Engineer: The surface this nanobody covers, on a recombinase family protein from Pseudomonadota, takes in a largely hydrophobic strand, neighbouring helices and loops rich in charged residues.

Target: MAKIIGYARVSTNDQNLDLQIDALKKDGCTKRNIFLDKVSGTKKDRPGLEACLAILEPGDTLLVSRRFH

Starting nanobody: QVQLVESGGGPVEAGGSLRLSCAASGRTFSIEAMAWFRQAPGKEREFLSVLGWETGDTSIADSVKGRFTMSRDPAKITVYLQMNGLKPEDTAVYYCAALRAPPDRKLSSLVIIADWGQGTQVTVSS

Computed backbone of the complex, before any changes:
Amino acid sequence: MAKIIGYARVSTNDQNLDLQIDALKKDGCTKRNIFLDKVSGTKKDRPGLEACLAILEPGDTLLVSRRFH
Amino acid sequence: QVQLVESGGGPVEAGGSLRLSCAASGRTFSIEAMAWFRQAPGKEREFLSVLGWETGDTSIADSVKGRFTMSRDPAKITVYLQMNGLKPEDTAVYYCAALRAPPDRKLSSLVIIADWGQGTQVTVSS
């Protein structure tokens, strides 16, 4: 079954986190298919992006809140 | 759409190396990232690596970190997967994917569509 997978990078201020999650849900993501990474001054890795790509299959749609990478 | 052609697969002995290539053509201006996956017989598709097109930054799955590296040639719109220290467990069909952002934006989120190559077979003998 084709999935709608959501990905967001959240800012250190988190003011827009709920808005980003709500936007992904409105666009068709279920909560279990939403993946998050934190934007911090000391972290460069993206375990959330890797996790979301790990379940990506042909026919799936990936929704990215505001920006990709 | 983007058309992807993988190449460089084939038979190789355990401990050996291969370099896979994936050349993109078509509507390549919309590419945001390119990625490598593999699928062994009877198993689910496995993510290996992703490269962000604008920055060239890469991320690689822990299962192959230290053995596989991803790179690109932006002039040829081509990505590579360098595979070292190959094991029989690496036997699989290797797929390239292009992650694209088409221009139609009715949604509040950026829609990413993946185009997939046909795959190239890698067979590692013991």

Analyst: Every structure and outcome here is computed, and none has been measured. Numbering runs sequentially along each chain, without an antibody scheme.

Engineer: What does A33L/L110P/I113K do in the first round?

Analyst: It scores above the start and becomes the running best. In CDR1, L33 reaches target L49 as well as F68. In CDR3, P110 keeps the backbone hydrogen bond to target V64 and adds packing on R67, while K113 bonds to target T61, where isoleucine had no lasting contact. Their contributions can't be separated.

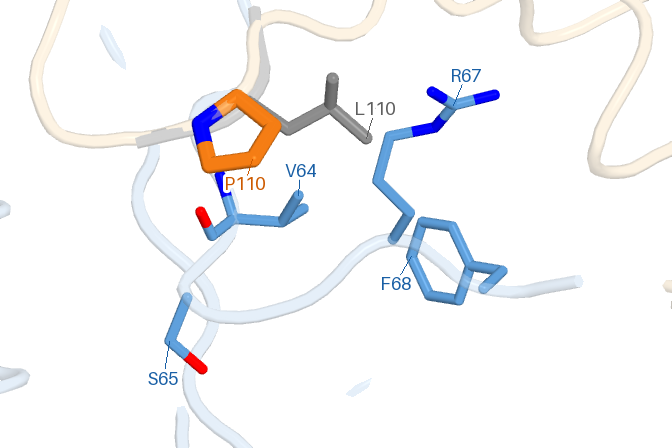
L110P beside target V64 and R67, with the old side chain gray, the new one orange and target residues blue. Each close-up shows one of several predicted models, with close polar atoms joined by dashes; the text goes by what most predictions agree on, which may be fewer bonds.

Engineer: And L33R/D57E?

Analyst: Predicted affinity decreases sharply. R33 keeps leucine's partners but brings a positive charge near target R46, and in CDR2, E57 loses aspartate's salt bridge to target K44. Either could contribute.

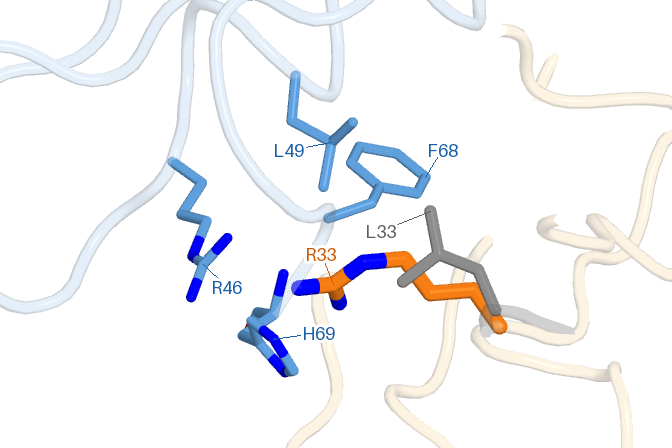
L33R among target R46, L49 and F68.

Engineer: What about L33Y/V111M/I112V?

Analyst: It scores far below the running best. Y33 touches the same residues as leucine and M111 adds target T61, but the shorter V112 loses target V64 and F68. Binder E32 also loses its bond to the F68 backbone, suggesting a poorer fit around that residue.

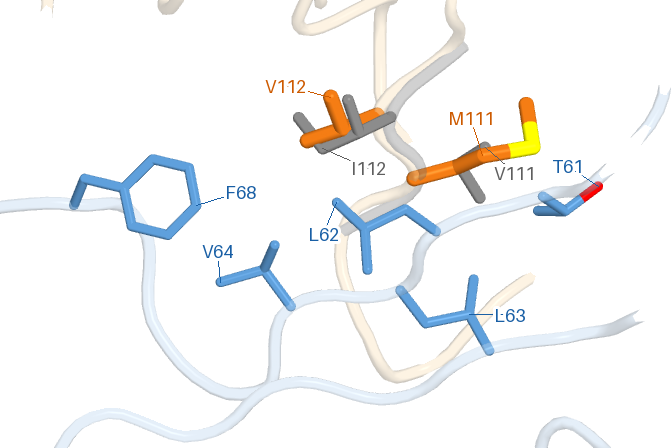
I112V and V111M along target T61 to V64, with F68.

Engineer: How does E32Y fare alone?

Analyst: It is expected to hurt. E32 forms a salt bridge with target R67 and a hydrogen bond to the F68 backbone. The uncharged tyrosine makes neither and only grazes target R46.

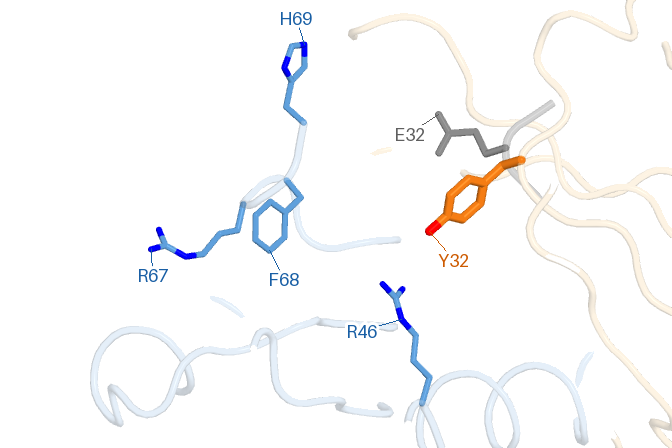
E32Y near target R46, R67 and F68.

Engineer: What comes of L33R/S59L/S109K?

Analyst: Predicted affinity decreases. R33 loses target L49, and L59 cannot make serine's hydrogen bond to target E50. K109 gains packing and a salt bridge to target D27, but binder S108 lets go of that same aspartate.

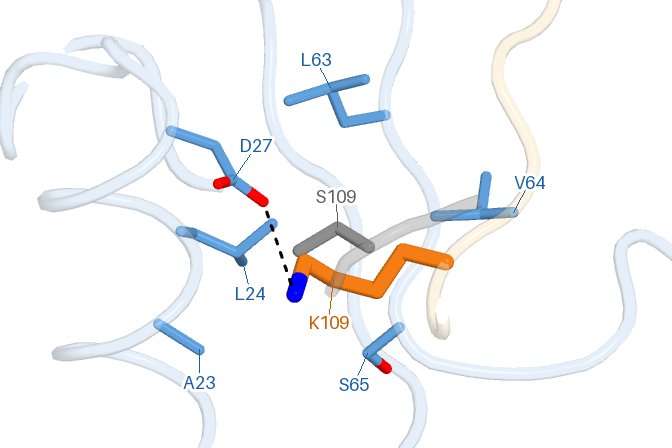
S109K among target A23, L24, D27 and V64.

Engineer: And L99I, in CDR3?

Analyst: It scores below the running best. The side chain shifts from target L53 to F68, and binder A101 and P110 lose target R67. Branching closer to the backbone may alter how the loop sits.

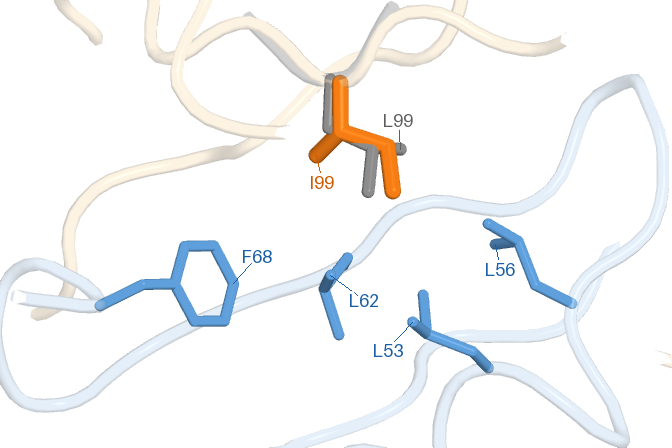
L99I with target L53, L56, L62 and F68.

Engineer: What does S109N do?

Analyst: Predicted affinity holds about steady. Asparagine bonds to target D27 as serine does and also reaches A23 and L24, with no evident benefit.

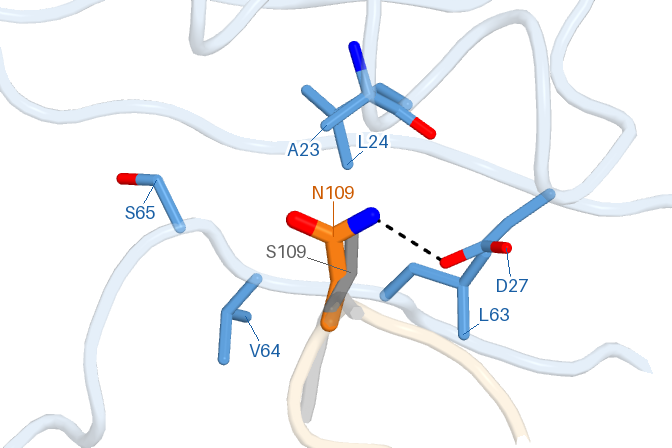
S109N beside target A23, L24 and D27.

Engineer: How about S59E/S108F/S109R?

Analyst: It scores about level with the running best. R109 gains packing and a salt bridge to target D27, but F108 loses serine's bonds there, and E59 swaps a hydrogen bond to target E50 for a like-charge encounter. Gains and losses may cancel.

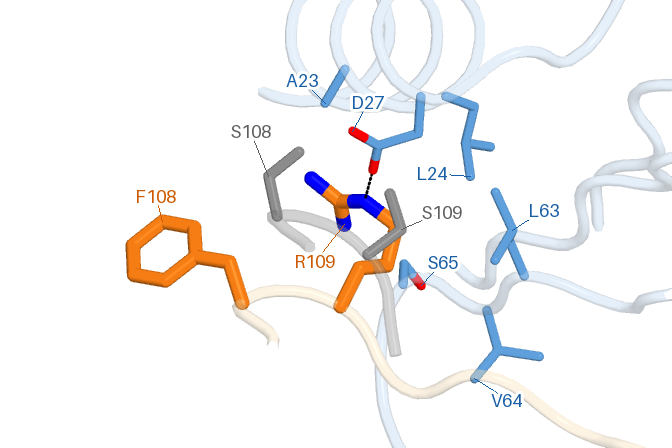
S109R and S108F near target A23, L24, D27 and L63.

Engineer: And L107D?

Analyst: Little change is expected. Aspartate gives up leucine's packing on target D27 and L63, and binder S108 loses its bonds to D27, so those contacts appear dispensable here.

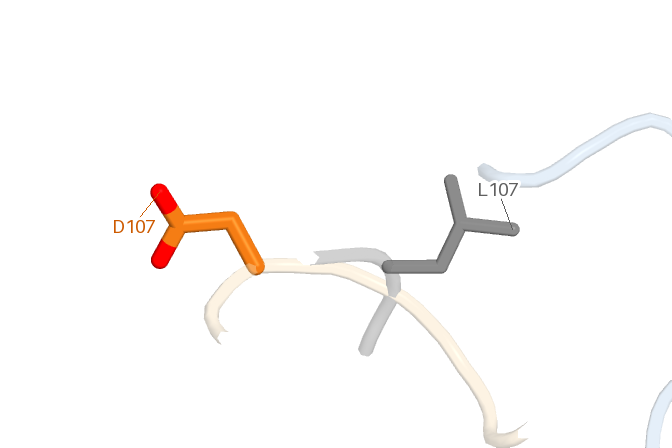
L107D, with the old binder laid onto the new pose and no target residue close enough to draw.

Engineer: What happens with L33T/V50I/S108Y?

Analyst: It scores far below the running best. The old residues touch target L49, F68, L53 and D27, but the variant can't be placed reliably on the target, so contacts offer no explanation.

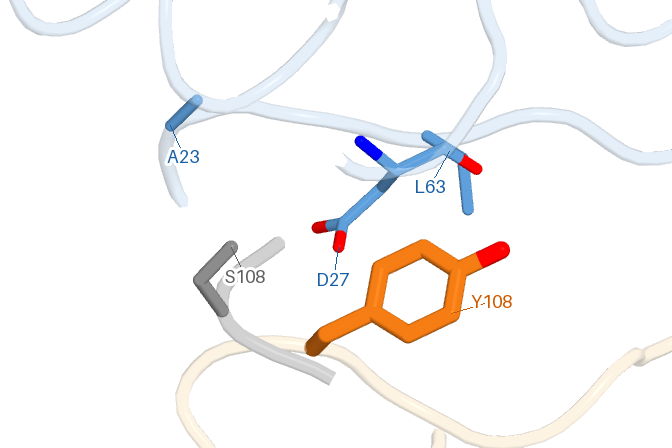
S108Y laid onto the earlier design's pose, near target A23, D27 and L63.

Engineer: And S108G/S109T/P110G?

Analyst: Predicted affinity is about unchanged. G108 loses target D27, while T109 keeps a hydrogen bond to it and adds packing. G110 sheds proline's packing but retains the bond to target V64, which needs only the backbone.

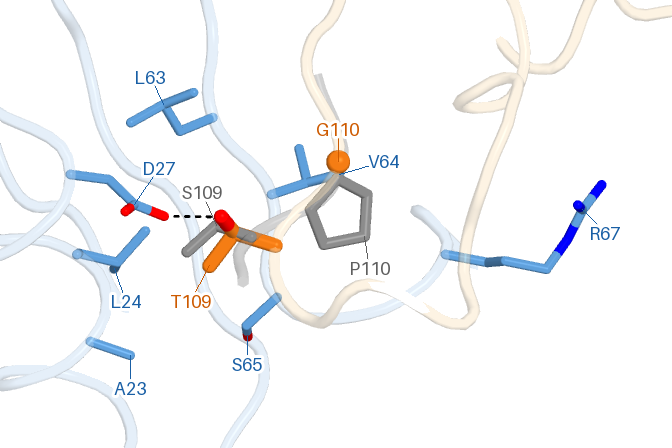
S109T and P110G with target A23, D27, V64 and R67.

Engineer: Where does L107R/S109I/K113H land?

Analyst: Below the running best. R107 and H113 lose their predecessors' contacts, including the bond to target T61. I109 gains hydrophobic packing, but neither it nor binder S108 now bonds to target D27. Together, the losses probably outweigh the gain.

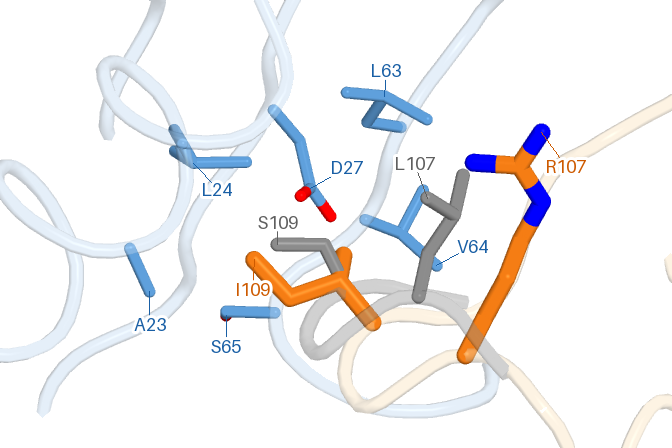
S109I and L107R near target A23, L24, D27 and L63.

Engineer: What about S109V?

Analyst: Predicted affinity increases, and this becomes the running best. Valine trades serine's side-chain bond to target D27 for packing on A23, L24 and L63, while keeping the backbone bond to D27. Asparagine also reaches this patch without benefit, so a compact, nonpolar side chain seems to suit it.

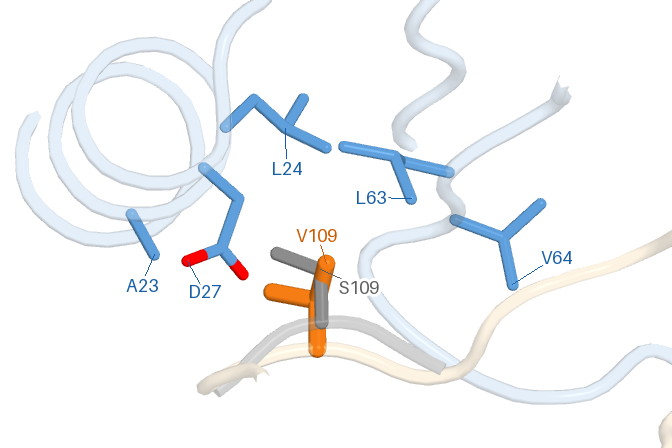
S109V beside target A23, L24, D27 and L63.

Engineer: And E54A/V109S/K113I?

Analyst: It scores roughly the same. A54 nearly loses target H69, S109 exchanges valine's packing for its earlier hydrogen bond, and I113 loses target T61. The contacts don't explain why undoing valine costs nothing here. The running best keeps V109.

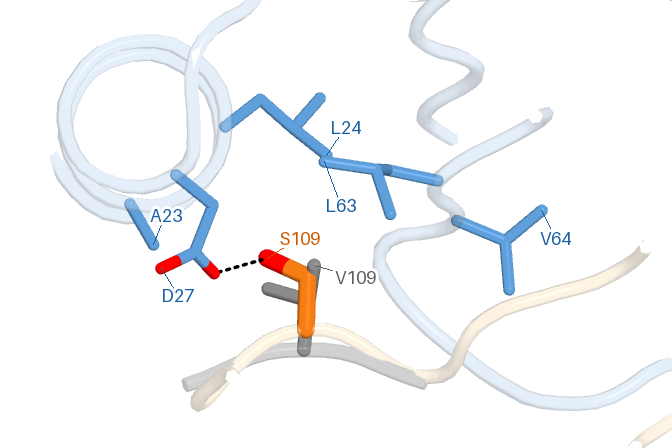
V109S beside target A23, L24, D27 and L63.

Engineer: What does L107Y/I112L do?

Analyst: It is expected to help, and both mutations carry forward. Y107 spreads from target D27 onto T61 and L63. L112 loses target V64 but keeps F68 and the backbone bond to L62. Elsewhere, binder S59 and I60 gain hydrogen bonds to target R46 and E50, respectively. The binder may settle more snugly, though neither mutation is isolated.

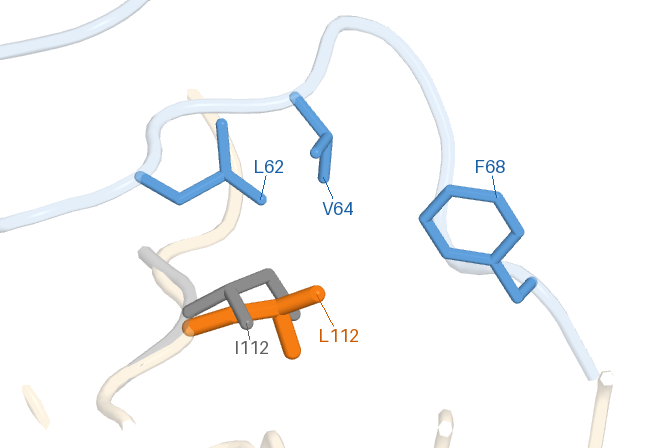
I112L with target L62, V64 and F68.

Engineer: How does G52I fare, in CDR2?

Analyst: Predicted affinity stays about the same, so it isn't kept. Isoleucine rests against target R46 and F68, where glycine has no lasting contact, but that alone brings no clear gain.

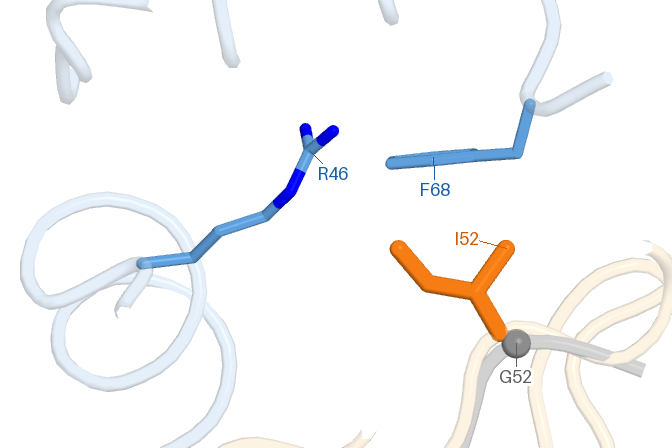
G52I beside target R46 and F68.

Engineer: And L33I/S59R/S108Y?

Analyst: It is expected to hurt badly. R59 replaces serine's hydrogen bonds with salt bridges to target D45 and E50, while binder D57 loses its bridge to target K44. I33 loses target L49, and Y108 loses the side-chain bond to target D27. The new charge pairs apparently can't compensate.

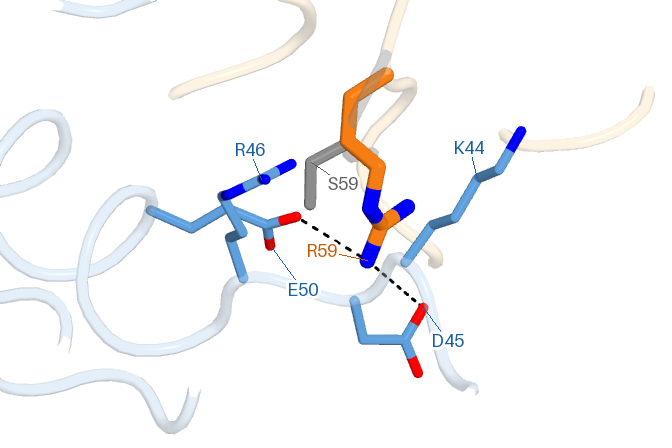
S59R among target K44, D45, R46 and E50.

Engineer: What comes of F29S/G52I/P102S?

Analyst: It scores above the running best and replaces it. I52 again meets target R46 and F68, while binder positions 29 and 102 have no stable contact before or after. Since G52I alone is neutral, the serines probably matter indirectly, perhaps through loop shape.

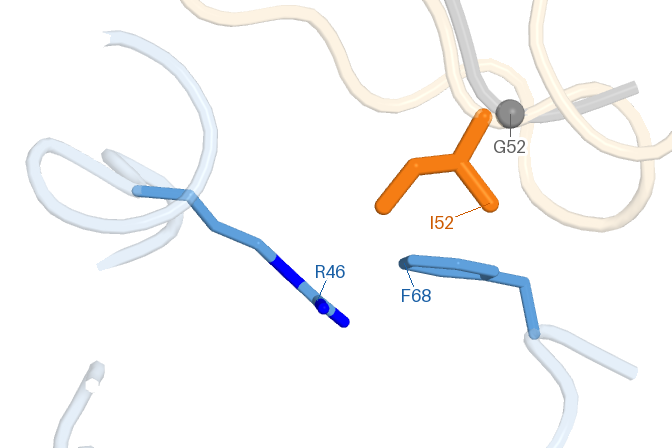
G52I with target R46 and F68.

Engineer: And D57E alone?

Analyst: Predicted affinity barely moves, so D57 stays. Glutamate keeps the salt bridge to target K44 and adds one to R46. That hints at L33R as the problem in round two, although the surrounding sequence now differs.

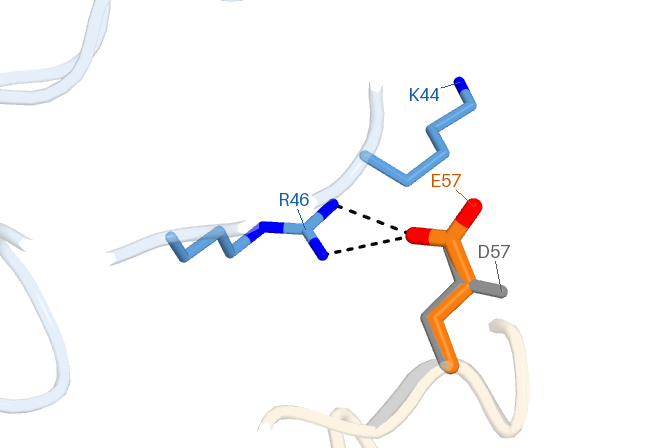
D57E beside target K44 and R46.

Engineer: Which design is best overall?

Analyst: The one from round eighteen, which scores far above the start and has a confidently predicted interface. It carries F29S/A33L/G52I/P102S/L107Y/S109V/L110P/I112L/I113K.

Final nanobody: QVQLVESGGGPVEAGGSLRLSCAASGRTSSIELMAWFRQAPGKEREFLSVLIWETGDTSIADSVKGRFTMSRDPAKITVYLQMNGLKPEDTAVYYCAALRASPDRKYSVPVLKADWGQGTQVTVSS

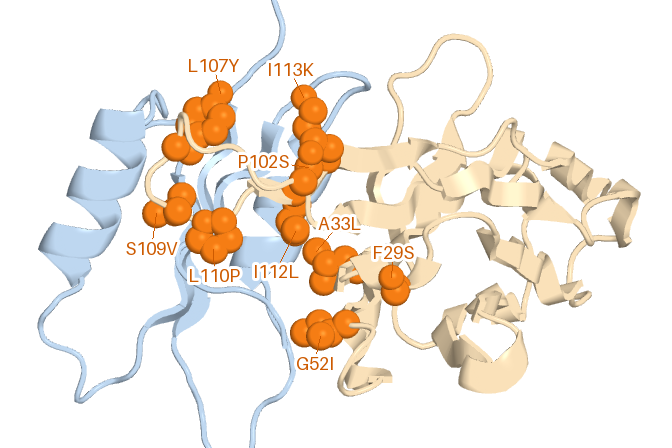
The final complex, with the target pale blue, the binder pale orange and side chains that differ from the start as orange spheres.

Engineer: So what does this target want from a binder?

Analyst: The predictions favor a CDR3 whose backbone, at 110 and 112, pairs with target V64 and L62. Around that pairing they favor compact valine at 109, leucine at 99, and tyrosine at 107 together with leucine at 112. Nonpolar binder residues L33, F37, F47 and V50 cover the target helix bearing L49 and L53, while binder L33, I52 and L112 gather around target F68.

Among polar contacts, the clearest preference is for acidic E32 facing target R67. Binder S59 bonds to target E50, and either acid at 57 can pair with target K44. Binder positions 108 and 113 look more forgiving.

The predictions argue against tyrosine at 32, isoleucine at 99 and replacing L33 with a charged, polar, aromatic or beta-branched residue, although those replacements always come with other mutations. They also give little reason to add a contact or salt bridge at the expense of the existing fit.